Q: The target is a DUF2922 domain-containing protein from Bacillaceae.

Target sequence: MENVLELYFLTEEGKTAKLSIDNPKMPVDQEAVRQAMDIIIESKVFLTKSGFYVSKEEAQLVETAKTEYSFM

Starting nanobody, numbered sequentially: QVQLVESGGGLVQPGGSLRLSCAASGFTFDSYGEISMGWFRQAPGQGLEAVAAISSDGEYTYYADSVKGRFTISRDNSKNTLYLQMNSLRAEDTAVYYCAAQEPSEDDPDHGKLYWGQGTLVTVSS

This is the structural model for those sequences.
């Protein structure tokens, strides 16, 4: 099972942008996520083609289970 | 697999200097997309703070007001390494320093992956 934390922001041009973090520290701490997203917005350290991130939309923890079927 | 590994932390007296390094493996720093790299820090009992950031081509830099004129961010794309030169260190600079990098998606330029290092401790104390 692989985990991806997806952070969704609104950009200056009004588009939804995603930053994803593979294999985040488990369990996910909602307050730490909120603070990290706020810091990313305030600092303006990450610029997208649609501008800087201006607000938080949501965060999702995506868990993916993969089952391989071998044809041996 | 992408990894960011910080080094260079340690104990230093006020007024001293340290140079932090963040070695990246699994991707190459380049001007592709709008890749940004930066340093963040978290002091004991404090929230996370952005310290400095640099664009992939080095044309855009950001510094927190608390470090302007004392810290310099730089990158060496041939070595896949991000640096933070910290001069005139103060007790309030004591924190765990984290390196971060954003890799844009080829499928959607507004989407990307964020990588985060394990942190290196800097202690400024007399």
């Amino acid at each position: 099972m692989e985990n991806v934390l997806e952070l969704y922001f609104l950009t200056e041009e009004g588009k939804t942008a995603k930053l994803s973090i593979d294999n985040p520290k488990m369990p996910v701490d909602q307050e730490a996520v909120r603070q990290a997203m706020d810091i990313i917005i305030e600092s303006k350290v990450f610029l997208t083609k649609s501008g800087f991130y201006v607000s938080k939309e949501e965060a999702q923890l995506v868990e993916t289970a993969k089952t391989e079927y071998s044809f041996m | 697999q992408v990894q960011l590994v910080e080094s260079g932390g340690g104990l230093v007296q006020p007024g001293g200097s340290l140079r932090l390094s963040c070695a990246a493996s699994g991707f190459t720093f380049d001007s592709y997309g709008e890749i940004s790299m930066g340093w963040f820090r978290q002091a004991p009992g404090q929230g996370l703070e952005a310290v400095a950031a640099i664009s992939s081509d080095g044309e855009y830099t950001y510094y927190a007001d608390s470090v302007k004129g004392r810290f310099t961010i730089s990158r060496d794309n041939s070595k896949n390494t991000l640096y933070l030169q910290m001069n005139s260190l103060r007790a309030e600079d004591t924190a765990v320093y984290y390196c971060a990098a954003q890799e844009p998606s080829e499928d959607d330029p507004d989407h990307g992956k964020l990588y985060w290092g394990q942190g290196t401790l800097v202690t400024v104390s007399s």

A: The structures here are computed, and every effect on binding is a prediction rather than a measurement.

Q: How would you characterise the effect of p.Glu34Leu + p.Asp110Gly + p.Ala112's introduction, that is p.Gly112Ala, on the nanobody's binding?

A: Favourable: predicted binding improves, and this becomes the parent, the design the next step builds on. In CDR1, position 34 stops brushing target Leu47. In CDR3, Gly110 gives up target Ala17 and Ser50, and Pro109 leaves target Lys49, but backbone pairing with the target strand at Lys18 and Ser20 persists. Binder Gln102 gains a hydrogen bond to target Tyr53. These mixed changes don't single out a cause.

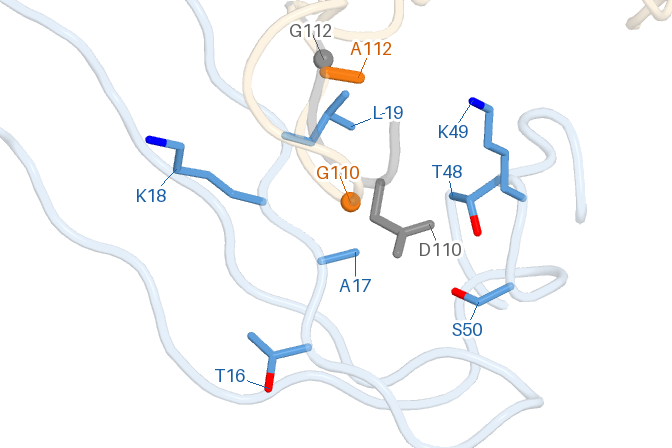
Binder p.Asp110Gly + p.Gly112Ala near target Ala17, Lys18 and Ser50, with old side chains gray, new ones orange and target residues blue. These views use one predicted model apiece and draw its polar contacts as dashes; a bond that most other predictions lack is treated as absent in the text.

Q: Could p.Gly110Met + p.His111Asp + p.Ala112Leu weaken the interaction?

A: Yes, it is predicted to weaken it greatly, and no reliable complex emerges. In the parent, this CDR3 stretch lies along target Lys18 and Ser20. Larger side chains may crowd the backbone pairing, though any of the three could be responsible.

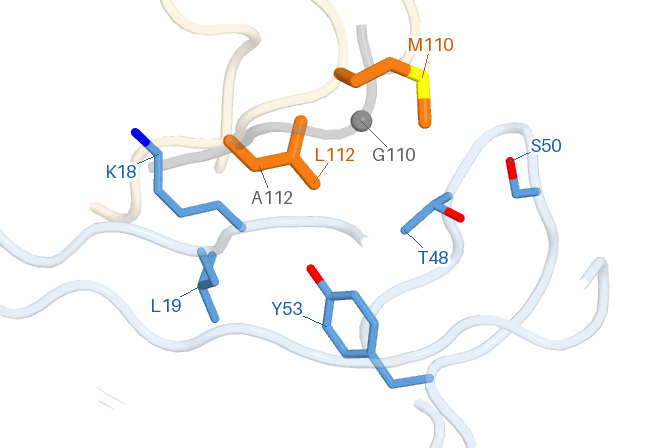
Binder p.Gly110Met + p.Ala112Leu with target Lys18, Leu19, Ser50 and Tyr53.

Q: In what direction, if any, would p.Pro104Leu move binding?

A: Upward, in the prediction, so Leu104 joins the parent. Proline at this CDR3 position has no lasting target contact, while leucine grazes target Leu47 and Thr48. That is a thin explanation; removing proline's backbone constraint may also help the loop settle.

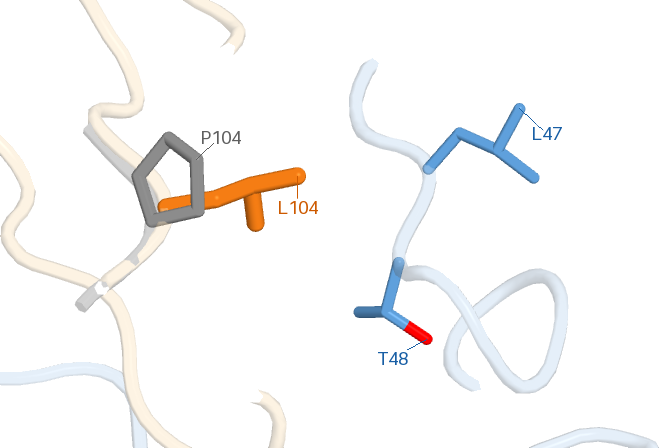
Binder p.Pro104Leu beside target Leu47 and Thr48.

Q: Does the p.Ser36Phe + p.Tyr60Leu + p.Leu114Ile variant hold on more tightly?

A: Seemingly not; its modelled grip loosens sharply, with no trustworthy placement. In the parent, Ser36 in CDR1 skims target Phe46, Tyr60 in CDR2 hydrogen-bonds to the target's Lys44 backbone, and Leu114 in CDR3 nestles against target Leu19, Ile21 and Phe46. Losing the tyrosine or reshaping the hydrophobic fit could each be costly.

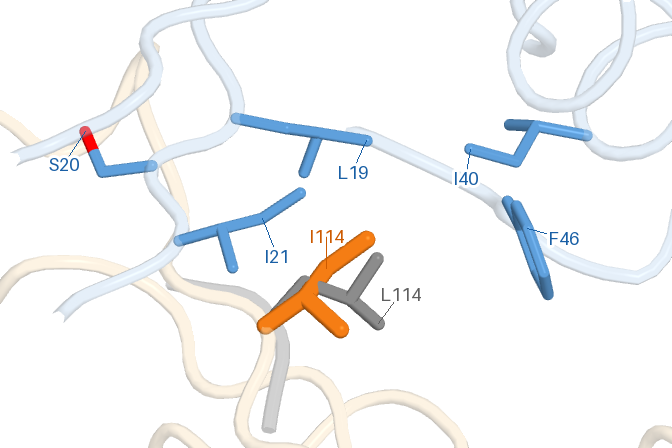
Binder p.Leu114Ile among target Leu19, Ile21 and Phe46.

Q: If I drop p.Tyr60Trp + p.Gln102Phe + p.His111Tyr from the panel, do I miss a better binder?

A: No, drop it; predicted binding declines. Binder Phe102 contacts target Leu19, Phe46 and Tyr53 but cannot make glutamine's hydrogen bonds to Tyr53 and the Leu47 backbone. Binder Trp60 loses the bond to target Lys44, while Tyr111 adds contact with target Ser20. Binder Phe40 and Leu114 also come off target Phe46, so the added aromatic surface apparently fails to repay what it displaces.

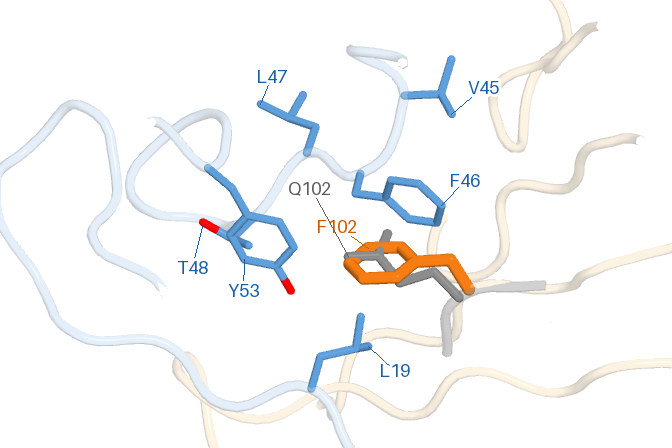
Binder p.Gln102Phe with target Leu19, Phe46, Leu47 and Tyr53.

Q: What do you predict p.Tyr60Phe + p.Tyr62Trp + p.Gln102Leu does to target engagement?

A: Probably much weaker engagement, with no dependable bound structure. The mutations remove the polar groups that binder Tyr60 and Gln102 use for hydrogen bonding, and enlarge Tyr62 in CDR2, which rests on target Ser43 and Val45. Either change might matter.

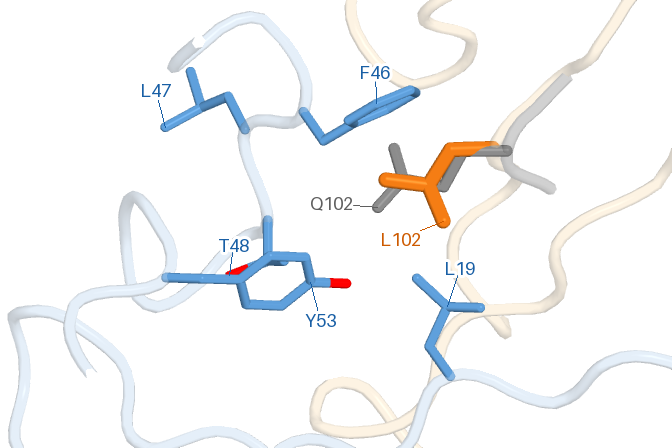
Binder p.Gln102Leu near target Phe46, Leu47 and Tyr53.

Q: How would you characterise p.His111Val?

A: Neutral: predicted binding is about the same, and the parent keeps histidine. Both side chains lean on target Lys18, which suggests that this contact doesn't need the imidazole ring.

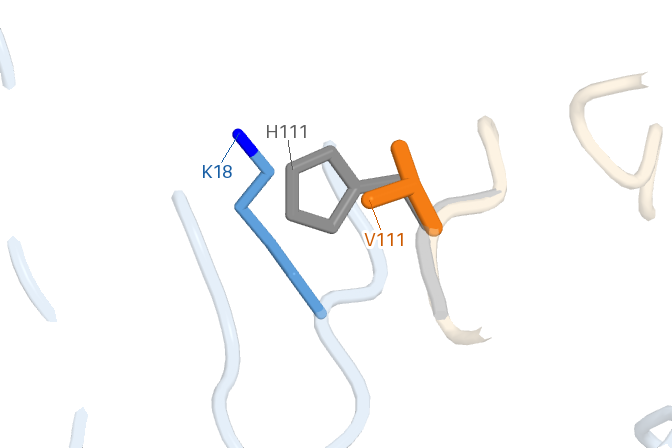
Binder p.His111Val next to target Lys18.

Q: Could p.Gly110Val + p.His111Asp + p.Ala112Gln weaken the interaction?

A: Yes, severely, according to the prediction, which finds no convincing way to seat it. The small binder residues that pair with the target strand again grow larger, so crowding is plausible. But Asp111 appears in both this step and the similar earlier one, and could also be the cause.

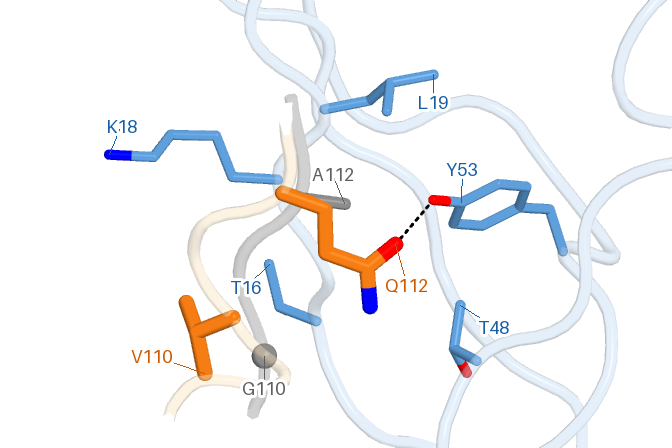
Binder p.Gly110Val + p.Ala112Gln with target Thr16, Lys18, Leu19 and Tyr53.

Q: Which way, if any, would p.Tyr60Ser + p.Pro109Gly + p.His111Val move binding?

A: Steeply downward in the model, leaving the bound arrangement uncertain. Val111 alone is neutral, so suspicion falls on the others. Serine probably cannot reach target Lys44 and Phe52 as binder Tyr60 does, and glycine may loosen the loop where Pro109, in this parent, meets target Lys49.

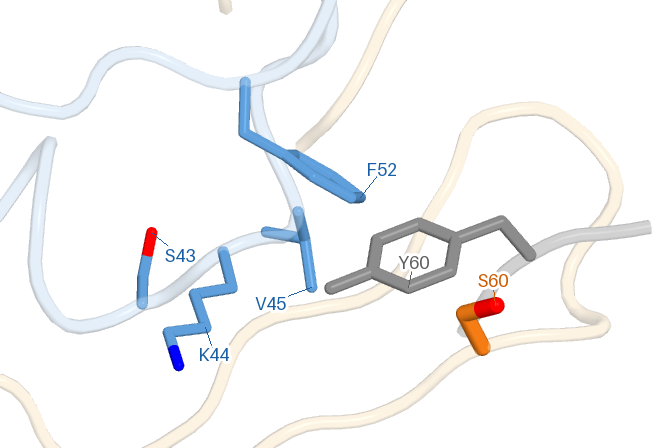
Binder p.Tyr60Ser with target Lys44, Val45 and Phe52.

Q: Does the p.Ala112Gly variant hold the target more tightly?

A: Seemingly not; its predicted grip loosens. The backbone bonds to target Lys18 and Ser20 remain, but target Leu19 now touches binder Gln102 instead of Leu114. This reversal isolates the alanine's value: its methyl group may steady the strand conformation and help position Leu114.

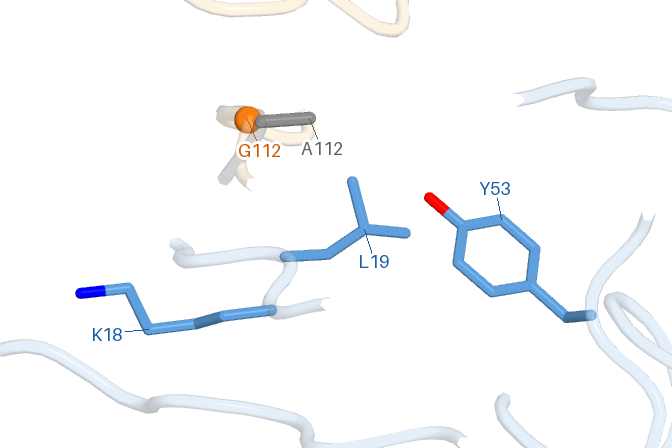
Binder p.Ala112Gly beside target Lys18, Leu19 and Tyr53.

Q: Would leaving p.Leu114Gly off the panel mean missing a better binder?

A: No, leave it off; computed binding falls heavily. Glycine keeps the backbone bond to target Ser20 but has nothing to place against Leu19, Ile21 and Phe46. Strand pairing appears insufficient without a side chain covering that hydrophobic patch.

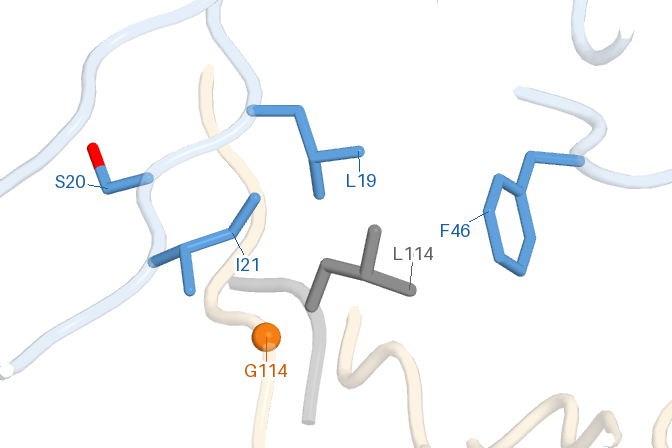
Binder p.Leu114Gly with target Leu19, Ser20, Ile21 and Phe46.

Q: Predict the consequence of p.Leu104Ile + p.Pro109Ala + p.Gly110Tyr + p.Leu114Asp for engagement.

A: Probably far weaker engagement, and the modelled complex is too uncertain to read. Binder Asp114 would bring a charge to the nonpolar patch that leucine covers. That is a likely penalty, although the other CDR3 mutations may contribute.

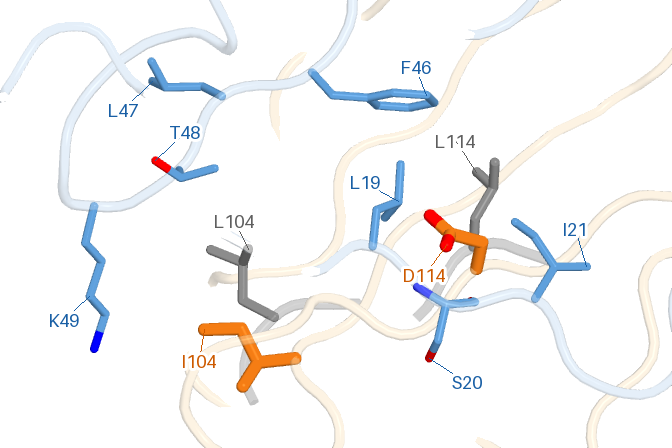
Binder p.Leu104Ile + p.Leu114Asp, laid onto the parent's pose, near target Leu19, Ile21, Phe46 and Leu47.

Q: What is the effect of p.Ser36Tyr + p.Gly110Met + p.His111Asp + p.Lys113Asn?

A: Unfavourable: predicted binding suffers despite new contacts. Binder Tyr36 lies against target Phe46 and Leu47, Met110 reaches target Lys15, Ala17 and Ser50, and Asp111 forms a salt bridge with target Lys18. However, the salt bridge from binder Lys113 to target Asp22 disappears, as does contact between binder Leu48 and target Ile39, and those losses may outweigh the gains. Since Met110 and Asp111 fit here, bulk at binder position 112 becomes the likelier culprit in the earlier steps that enlarge it.

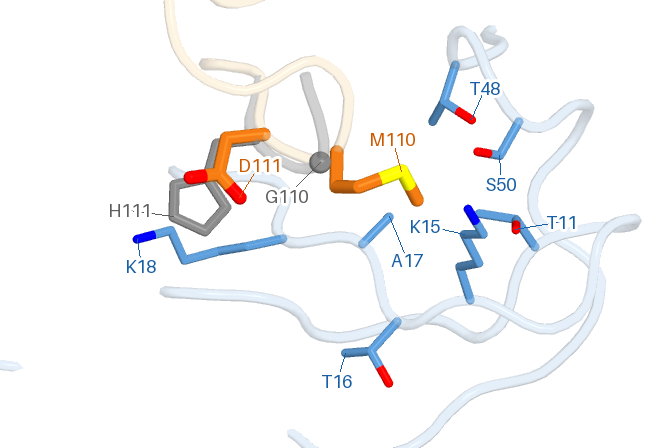
Binder p.Gly110Met + p.His111Asp with target Lys15, Ala17, Lys18 and Ser50.

Q: Could p.Tyr62Gln + p.His111Gln + p.Leu114Tyr weaken the interaction?

A: Yes, a large loss is expected, and no credible binding mode appears. Binder position 62 loses the ring that rests on target Ser43 and Val45, and tyrosine may be too large for the space Leu114 fills. The contributions can't be separated.

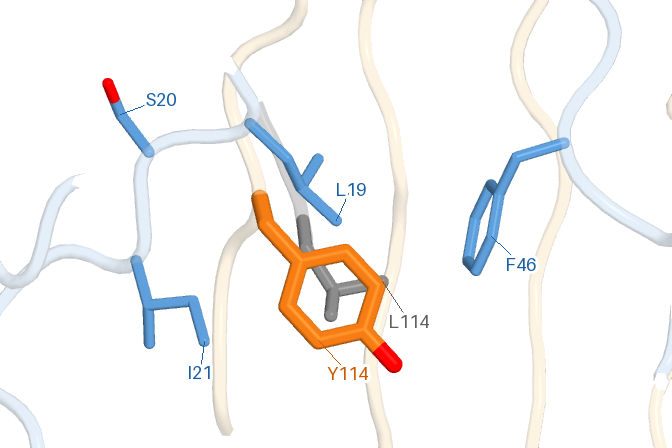
Binder p.Leu114Tyr near target Leu19, Ile21 and Phe46.

Q: In what direction, if any, would p.Leu114Ile alone move binding?

A: Downward, and the predicted drop is large. Isoleucine keeps contact with target Leu19 and Phe46 and the backbone bond to Ser20, but loses Ile21. It has leucine's size and branches nearer the backbone, so shape seems to matter as well as hydrophobicity. This mutation could by itself account for the earlier triple that contains it.

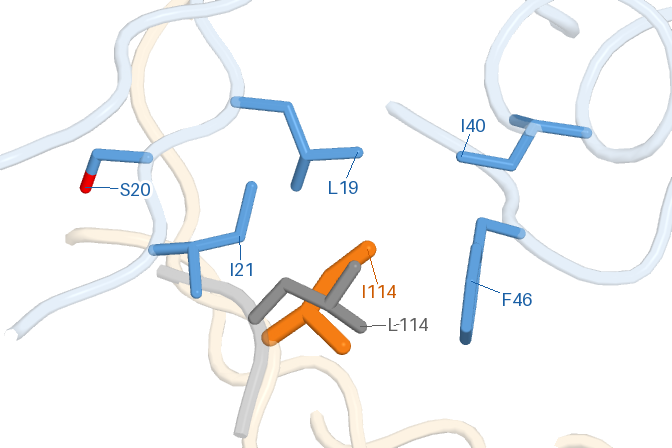
Binder p.Leu114Ile with target Leu19, Ser20, Ile21 and Phe46.

Q: Does p.Met37Leu + p.Ser55Asp + p.Pro109Gly + p.Gly110Asp give a tighter hold?

A: Seemingly yes; predicted binding improves, and all four enter the parent. Binder Gly109 trades proline's packing for a backbone hydrogen bond with target Lys49. The restored Asp110 contacts target Ala17 and hydrogen-bonds to Ser50, while binder His111 gains a bond to the target's Lys18 backbone. Leu37 in CDR1 just brushes target Phe46, and Asp55 in CDR2 has no persistent contact. Glycine's flexibility may let the loop complete this polar network, but no mutation is isolated.

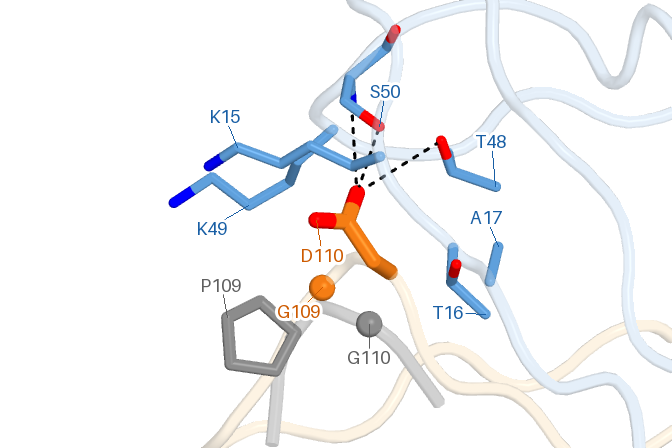
Binder p.Pro109Gly + p.Gly110Asp beside target Ala17, Lys49 and Ser50.

Q: If I drop p.Gly38Thr + p.Gln102Tyr + p.Leu114Tyr, am I missing a better binder?

A: No; predicted binding declines drastically, without a well-defined complex. All three binder positions border target Phe46, Gly38 in CDR1 only lightly. Enlarging them together may overfill that region and disrupt the hydrogen bonds of binder Gln102.

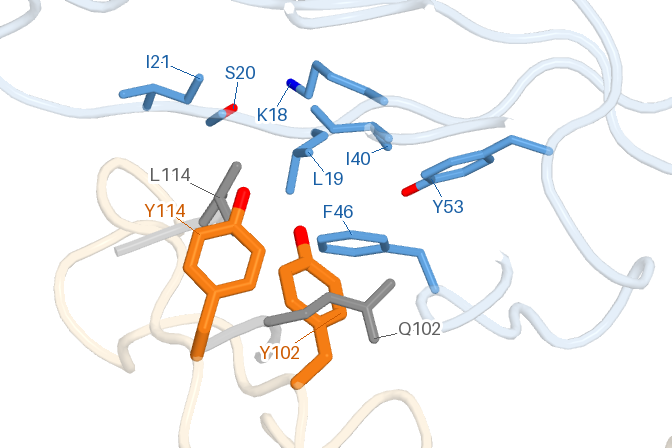
Binder p.Gln102Tyr + p.Leu114Tyr with target Leu19, Ile21, Phe46 and Tyr53.

Q: What is your prediction for p.Gly38Val + p.Ala100Ser + p.Ala112Asp + p.Leu114Asp?

A: Probably much weaker engagement, with no position on the target that can be trusted. Binder Gly38 and Ala100 lie at the fringe of target Phe46, while the aspartates would put charge at the paired strand and the hydrophobic patch. Burying those charges is a plausible cost, though not separable from the rest.

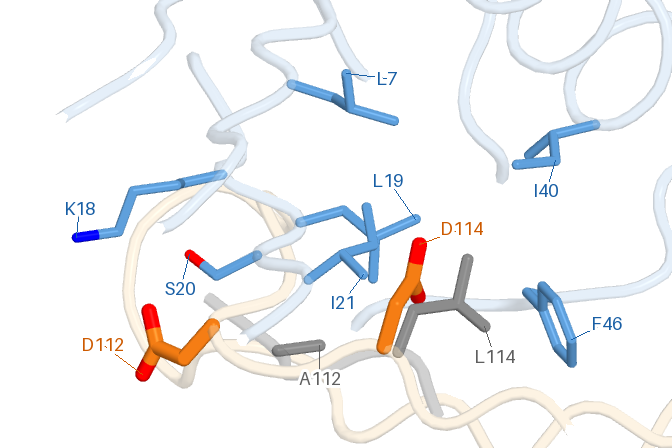
Binder p.Ala112Asp + p.Leu114Asp, laid onto the parent's pose, near target Lys18, Leu19, Ile21 and Phe46.

Q: Which design comes out best overall?

A: The one carrying p.Glu34Leu + p.Met37Leu + p.Ser55Asp + p.Pro104Leu + p.Pro109Gly + p.Gly112Ala, with Asp110 back as it starts. It is predicted to bind far better than the starting nanobody, with moderate confidence in the modelled interface.

Final sequence: QVQLVESGGGLVQPGGSLRLSCAASGFTFDSYGLISLGWFRQAPGQGLEAVAAIDSDGEYTYYADSVKGRFTISRDNSKNTLYLQMNSLRAEDTAVYYCAAQELSEDDGDHAKLYWGQGTLVTVSS

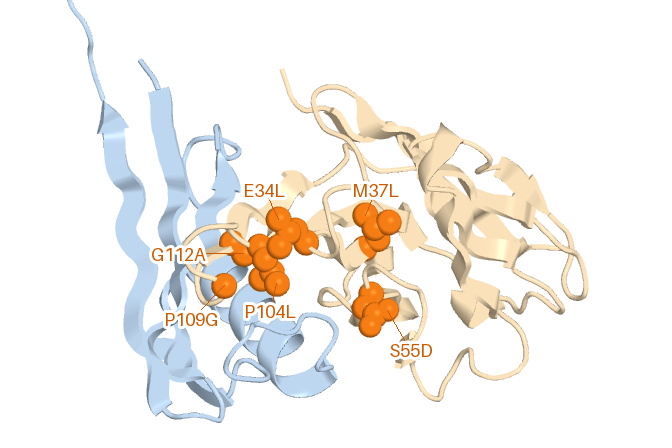
The whole final complex, with the target pale blue, the binder pale orange and side chains that differ from the start as orange spheres.

Q: So what does this target want from a binder?

A: The predictions favour a CDR3 that pairs its backbone with target Lys18 and Ser20 and sets Leu114 against target Leu19, Ile21 and Phe46. Along that binder loop, alanine beats glycine at 112, leucine beats proline at 104, and 111 accepts histidine or valine. The best design also has Gly109 and Asp110 bonding to target Lys49 and Ser50, Lys113 opposite target Asp22, and a polar Gln102 bonding to target Leu47 and Tyr53. Outside CDR3, binder Phe40 in the framework covers target Ile39, Val45 and Phe46, while binder Tyr60 and Tyr62 meet the target from Ser43 to Val45.

The predictions argue most directly against replacing binder Leu114, even with isoleucine. Less certainly, because the evidence comes from combined mutations, they discourage anything larger than alanine at 112, losing the positive charge at 113, replacing the tyrosines at 60 and 62, or trading Gln102's hydrogen bonds for hydrophobic bulk.